A loop glutamate, approached by the binder from several sides, was the most distinctive residue of the site on the target, an antibiotic biosynthesis monooxygenase from Sphingomonadales. The binder was a nanobody, numbered sequentially along its chain rather than by an antibody scheme. All structures and binding effects were computed, not measured, and may be mistaken.

Target sequence: MLIIEGWLKLATGEFDKVVDAARTMVAETVKEEGCLTYAFSRDINDPDLIRIAERWETAEALAAHGQSAHMAAFNKAMGGVKREGAELWLYSGEAVRRIM

Starting nanobody: EVQVVESGGGLVQPGGSLRLSCAASGFSEPFSAYSVGWYRQAPGNQHERVAIIYSSGITIYPDSVKGRFTISRDNAKNTGYLQMNSLKSEDTAVYYCATRHKASKDPGDRYWGQGTQVTVSS

Structure prediction before any mutation:
């Protein structure tokens, strides 16, 4: 299983420019076979910080996601958005157990 | 109730071939909505995925079997297949078929068969 986690920091006032494109990205991505988790979440302490959480069954499913039409559309929407930083990490691993 | 049953295992010499079958029944949705995966486990080892065919038809293989193993499916027969060519002694294992609905989000949400033994020995 592959796990992606991290954050995207937007410049003040930029969130509203992307929220609809981000919702569409999530809605289409969760339909992809091999997508186990795909979430964009606004940080409760920073309204300009978006937390990213993804789980993918296989590297090939993640690669297909990178080539998807909704990825291309999202990247285009992000081209007009001022960003202050980003950090994403890719992990390989398995769930140990469900605790809740 | 859902059942998954493997068949086609046996004893084969190095360089030989086997074709495994995975017969599925009891699904509430068409078999075409499920992925089919083949896994193997040798004694003392962790299980490994050796092939998967997604509902889209995309096939995935680890390097250890790529070019030697071919996964396929016949959705009309509710059956998945694993063609194993150029078999090596390290391919000796119990082979399991597993199915998972394409919309499932739980990586542990699979229907497993009982396993079929493949032994590669001279």
């Amino acid at each position: 299983m592959l796990i992606i986690e991290g954050w995207l920091k937007l410049a003040t006032g930029e969130f509203d420019k992307v929220v609809d494109a981000a919702r569409t990205m999530v809605a289409e991505t969760v339909k992809e076979e091999g997508c186990l988790t795909y979430a964009f979440s606004r940080d409760i302490n920073d309204p300009d910080l978006i937390r990213i959480a993804e789980r993918w069954e296989t590297a090939e499913a993640l690669a297909a996601h990178g080539q998807s039409a909704h990825m291309a559309a999202f990247n285009k929407a992000m081209g007009g958005v001022k960003r202050e930083g980003a950090e994403l990490w890719l992990y390989s691993g398995e769930a140990v157990r469900r605790i809740m | 109730e859902v059942q998954v049953v493997e068949s086609g295992g046996g004893l084969v010499q190095p360089g030989g071939s086997l074709r495994l079958s995975c017969a599925a029944s009891g699904f509430s949705e068409p078999f075409s909505a499920y992925s089919v995966g083949w896994y193997r486990q040798a004694p003392g080892n962790q299980h490994e995925r050796v092939a998967i065919i997604y509902s889209s038809g995309i096939t995935i293989y680890p390097d250890s079997v790529k070019g030697r193993f071919t996964i396929s499916r016949d959705n009309a027969k509710n059956t998945g297949y694993l063609q194993m060519n150029s078999l090596k002694s390290e391919d000796t294992a119990v082979y399991y078929c597993a199915t998972r609905h394409k919309a499932s989000k739980d990586p542990g949400d699979r229907y497993w068969g009982q396993g079929t033994q493949v032994t590669v020995s001279s």

That glutamate, the target's Glu33, met the binder's Tyr54, Ser55 and Lys102, while the target's Glu57 formed salt bridges with Arg100 and Arg110 of CDR3. Each candidate was made from and compared with the incumbent, the best design to that point.

The first candidate carried Ser56Asn in CDR2, where the serine only grazed the target's Glu33. For this variant, the predicted strength of binding persisted, and the change was not kept. Asparagine made the same glancing contact, suggesting a peripheral position.

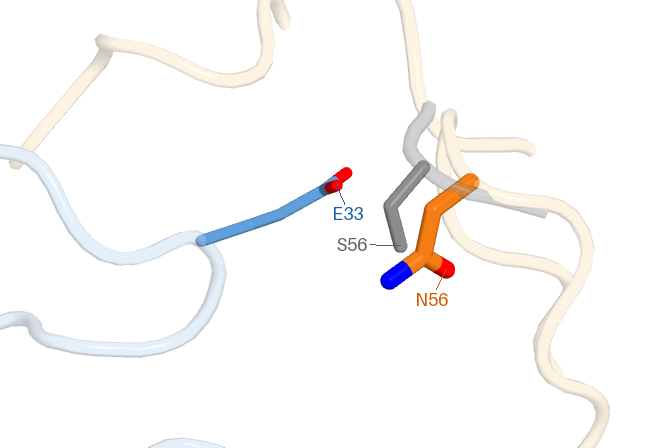
Ser56Asn beside the target's Glu33, with the old side chain gray, the new one orange and the target blue. Dashes in these pictures mark polar contacts in a single prediction; the description keeps to bonds found in a majority of the models.

Arg100Trp replaced an arginine paired with the target's Glu57. With this change, affinity was expected to decrease sharply. No reliable binding arrangement emerged, plausibly because a bulky, neutral indole cannot replace a salt bridge.

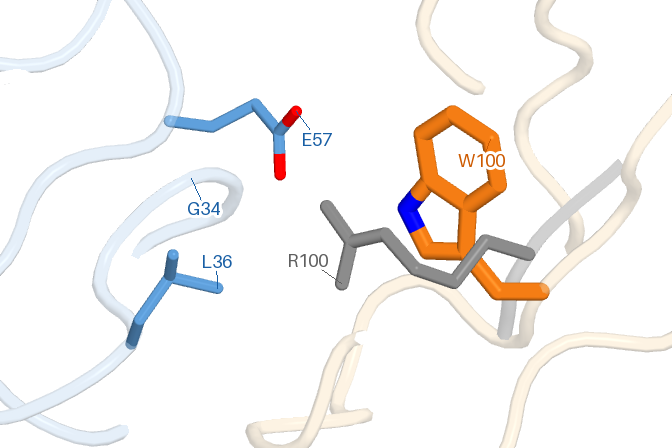
Arg100Trp with the target's Gly34, Leu36 and Glu57.

Tyr54His altered a CDR2 residue that lay against the target's Glu33 and Glu57 and hydrogen-bonded to Glu57 and Thr58. Bearing this substitution, the nanobody was predicted to bind far less strongly. Its placement became uncertain, perhaps because the shorter histidine could not reach the partners of the tyrosine hydroxyl.

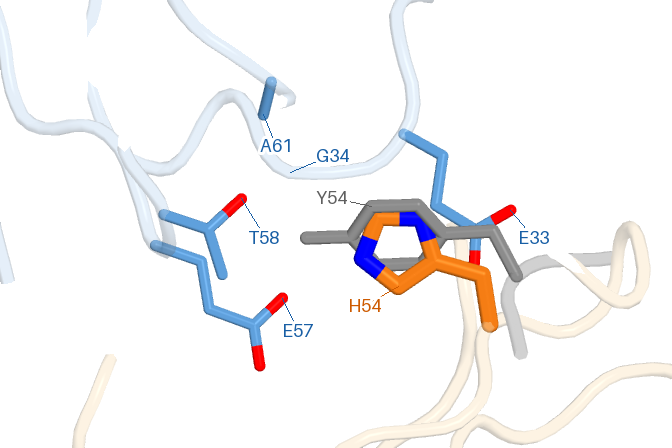
Tyr54His with the target's Glu33, Glu57 and Thr58.

Lys102Arg exchanged basic residues in CDR3, where the lysine rested against the target's Glu33. The computed strength of binding held about steady, and lysine was retained. Arginine made the same contact, so either long, positive side chain appeared to suit this acidic neighbour.

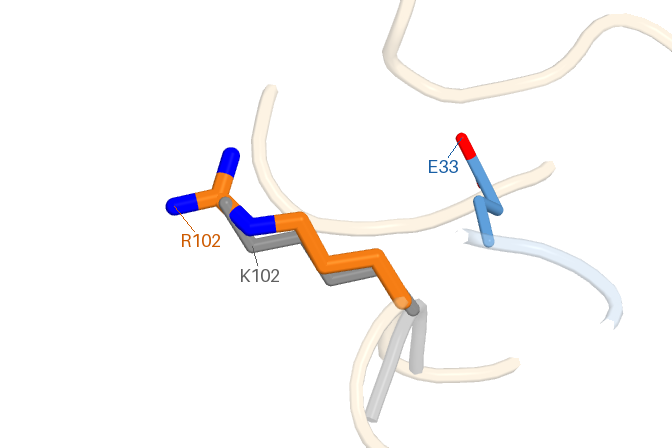
Lys102Arg beside the target's Glu33.

Ser55Arg replaced a CDR2 serine that hydrogen-bonded to the target's Glu33 through both backbone and side chain. Affinity was predicted to fall steeply. The complex could not be modelled with confidence. Although its charge complements glutamate, arginine was probably too large for this close hydrogen-bonding arrangement.

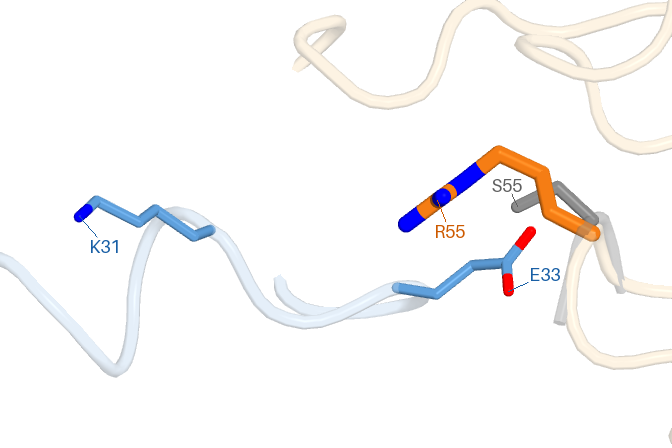
Ser55Arg with the target's Lys31 and Glu33.

Ser35Asn/Lys105Gln combined changes in CDR1 and CDR3. The serine brushed the target's Glu33, while the lysine hydrogen-bonded to the target backbone at Val30 and Cys35 and lay along Leu36. With both substitutions, the binder was expected to bind much more weakly, and it found no dependable position. Loss of the ammonium group, a good partner for backbone carbonyls, was a possible cause, but the two effects could not be separated.

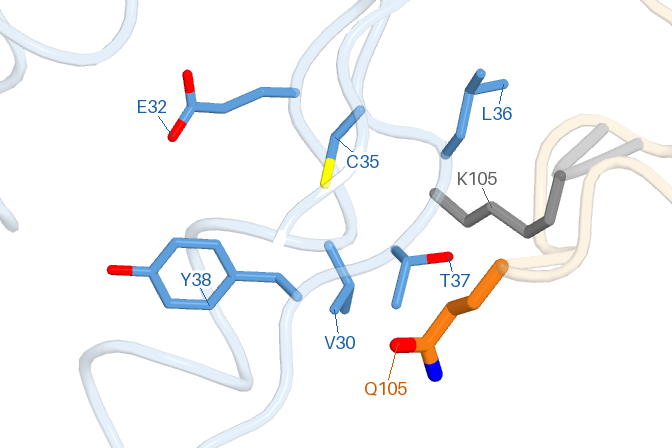
Lys105Gln with the target's Val30, Cys35 and Leu36.

Tyr54Asn put a small amide in place of the ring that contacted the target's Glu33, Glu57 and Thr58. For this variant, the modelled strength of binding shrank greatly. No convincing complex formed. Together with the histidine result, this suggested that polarity was insufficient without tyrosine's reach and packing surface.

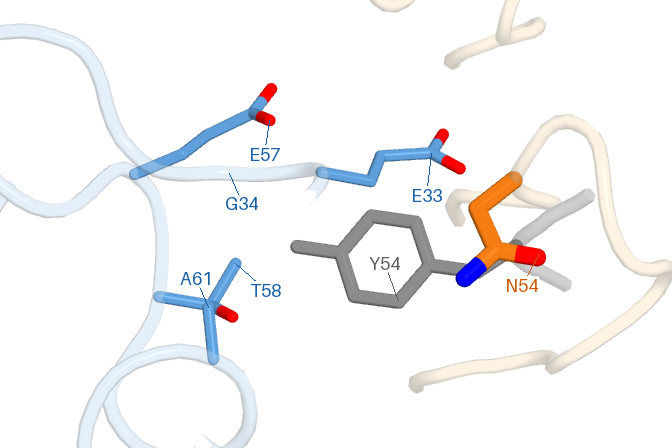
Tyr54Asn with the target's Glu33, Glu57 and Thr58.

Ile52Gly/Lys102Asp changed a CDR2 isoleucine in marginal contact with the target's Glu57 and the lysine lying against Glu33. Computed affinity decreased heavily, and the interface was left unresolved. Aspartate may have repelled the glutamate, and glycine may have loosened CDR2, but neither was tested alone.

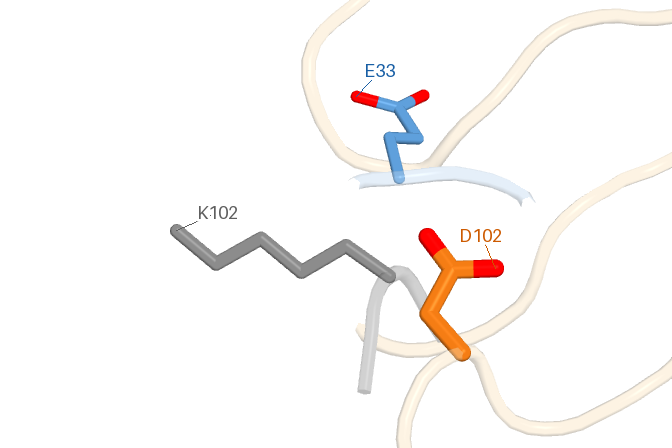
Lys102Asp beside the target's Glu33.

Ile58Ser concerned a CDR2 residue with no consistent target contact. Bearing serine, the nanobody was predicted to bind less strongly. It could not be placed reliably, and the contacts offered no explanation for the loss.

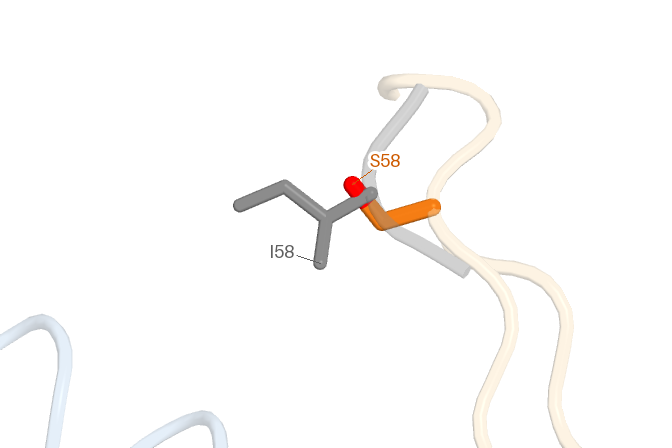
Ile58Ser, with no target residue near enough to be drawn.

Lys102His/Ser104Ile altered the lysine beside the target's Glu33 and a CDR3 serine that had no steady partner. For this pair, the expected strength of binding diminished, and no trustworthy contacts could be assigned. Histidine, shorter and mostly neutral, may have suited the glutamate less well, although the isoleucine could also have been responsible.

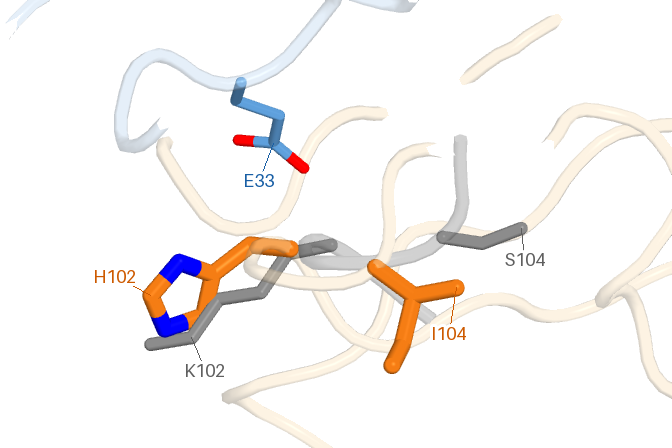
Lys102His/Ser104Ile with the target's Glu33.

Ile52Tyr/Arg100Leu changed two neighbours of the target's Glu57, the first scarcely in contact and the second salt-bridged to it. Affinity was predicted to drop substantially, with no settled binding mode. As with tryptophan at position 100, loss of the charge pair was a likely contributor, though added bulk at position 52 may also have mattered.

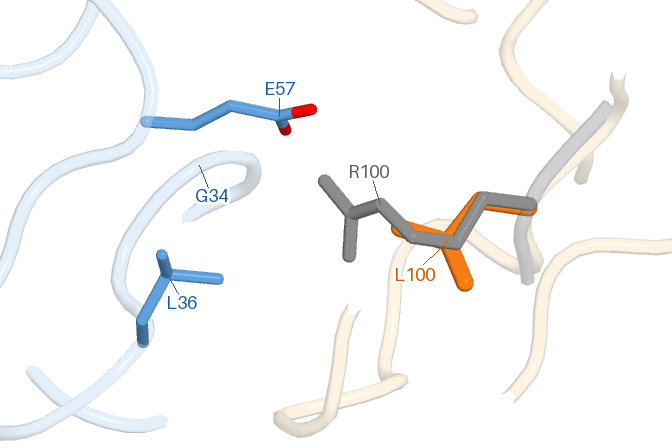
Arg100Leu with the target's Gly34, Leu36 and Glu57.

Lys105Arg lengthened the residue that engaged the target's Leu36 and the backbone of Val30 and Cys35. Bearing arginine, the binder was modelled as binding with about unchanged strength, so the starting design remained the incumbent. Arginine leaned on Val30 without the former hydrogen bonds. Elsewhere, framework Arg49 gained a hydrogen bond to the target's Glu57 backbone and Tyr54 met the target's Gly34, which may have compensated.

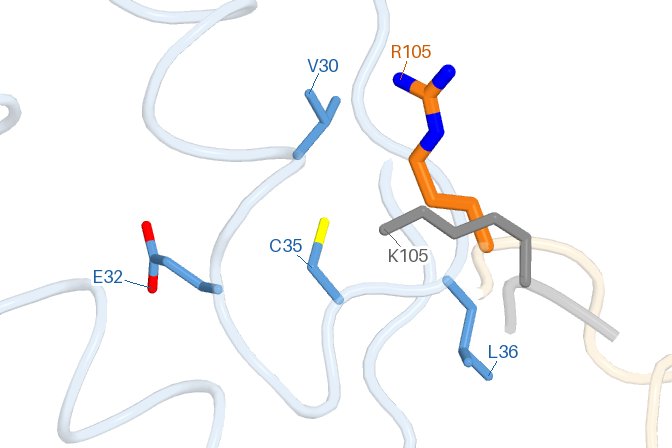
Lys105Arg with the target's Val30, Glu32, Cys35 and Leu36.

Ser55Thr/Ile58Met changed the serine hydrogen-bonded to the target's Glu33 and the isoleucine that lacked a regular contact. For this variant, the predicted strength of binding grew greatly, and it became the incumbent. Threonine preserved the hydrogen bonds and added packing against Glu33, while methionine reached the target's Glu60 in a helix. An extra methyl group and a longer, flexible chain plausibly improved the fit, but neither change could be credited alone.

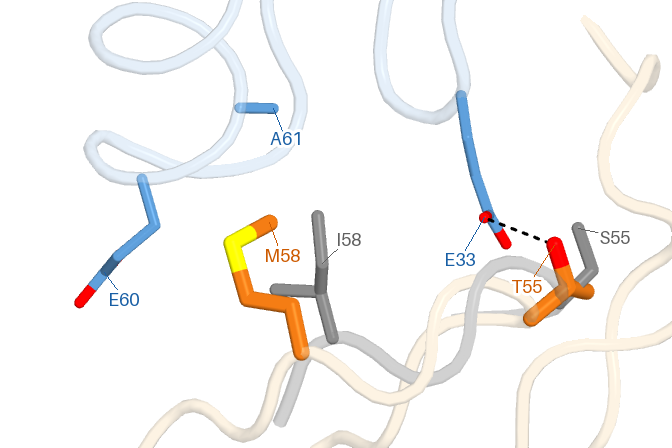
Ser55Thr/Ile58Met with the target's Glu33, Glu60 and Ala61.

Thr55Ala/Lys105Tyr replaced the new threonine on the target's Glu33 and the lysine contacting Val30, Cys35 and Leu36. Affinity was expected to fall far below that of the incumbent. No credible arrangement remained. Alanine lacks the hydroxyl and tyrosine the ammonium group, so lost hydrogen bonds at either position could have accounted for the result.

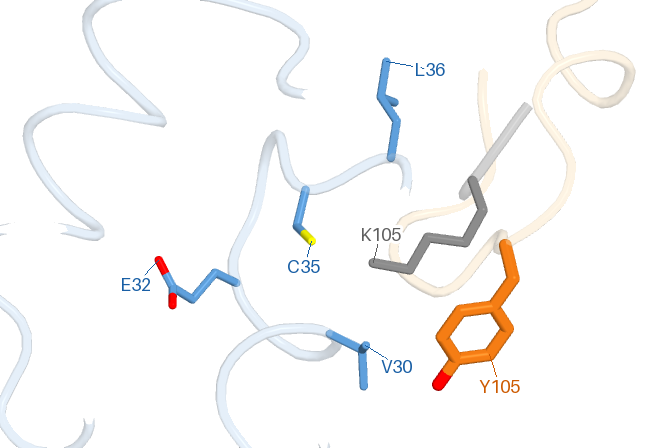
Lys105Tyr with the target's Val30, Glu32, Cys35 and Leu36.

Met58Arg/Lys102His altered residues resting against the target's Glu60 and Glu33, respectively. With these substitutions, the nanobody was predicted to bind much less strongly, and its orientation was uncertain. Both candidates containing His102 had thus lost ground, which cast suspicion on histidine without isolating it. Any attraction between the new arginine and Glu60 was apparently insufficient.

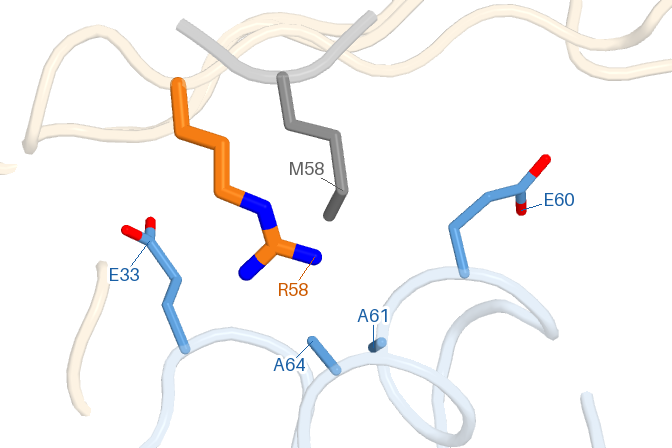
Met58Arg with the target's Glu33, Glu60, Ala61 and Ala64.

Gly108Leu added a side chain at a CDR3 position with no sustained target contact. For this variant, the computed strength of binding grew, and the change was carried forward. Both Leu108 and its neighbour Pro107 now packed against the target's Ala95, suggesting that a small nonpolar patch had extended the interface.

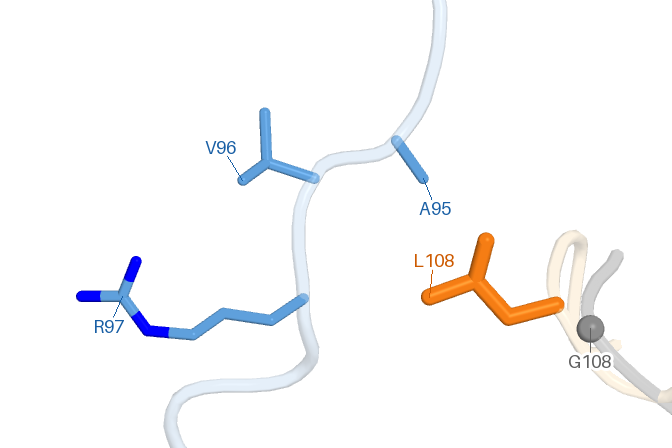
Gly108Leu with the target's Ala95, Val96 and Arg97.

The best design overall was therefore Ser55Thr/Ile58Met/Gly108Leu, which had a confidently modelled interface and was predicted to bind far more strongly than the starting nanobody.

Final sequence: EVQVVESGGGLVQPGGSLRLSCAASGFSEPFSAYSVGWYRQAPGNQHERVAIIYTSGMTIYPDSVKGRFTISRDNAKNTGYLQMNSLKSEDTAVYYCATRHKASKDPLDRYWGQGTQVTVSS

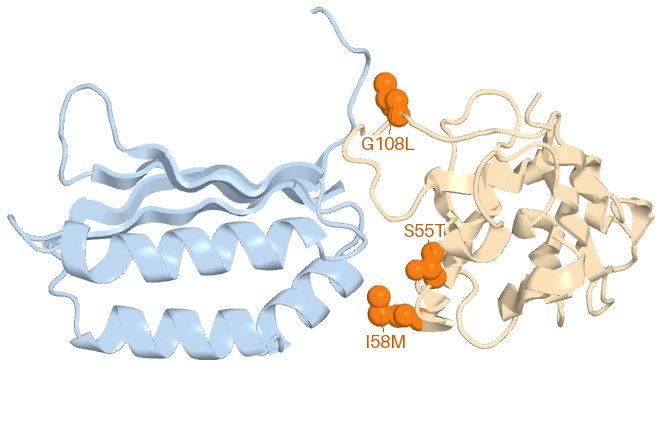
The final complex, with the target pale blue, the binder pale orange and the side chains of Ser55Thr/Ile58Met/Gly108Leu as orange spheres.

Against this acidic site, the predictions favored a binder with well-placed positive charges and hydrogen-bond donors. Arg100 and Arg110 paired with the target's Glu57, and Tyr54 spanned its Glu33, Glu57 and Thr58. Positions 102 and 105 accepted lysine or arginine, whereas position 55 did best with a small hydroxyl-bearing residue against Glu33. Gains came with added packing around this preserved core: threonine at 55 together with methionine at 58, which joined the binder's Ile60 against the target's Glu60, and leucine at 108 against the target's Ala95. The predictions argued against shortening Tyr54, making position 100 hydrophobic or placing serine at 58 and, less conclusively, against removing the charge at 102 or 105. Nor did they favor adding arginine merely because a glutamate lay nearby, since fit appeared to matter as well as charge.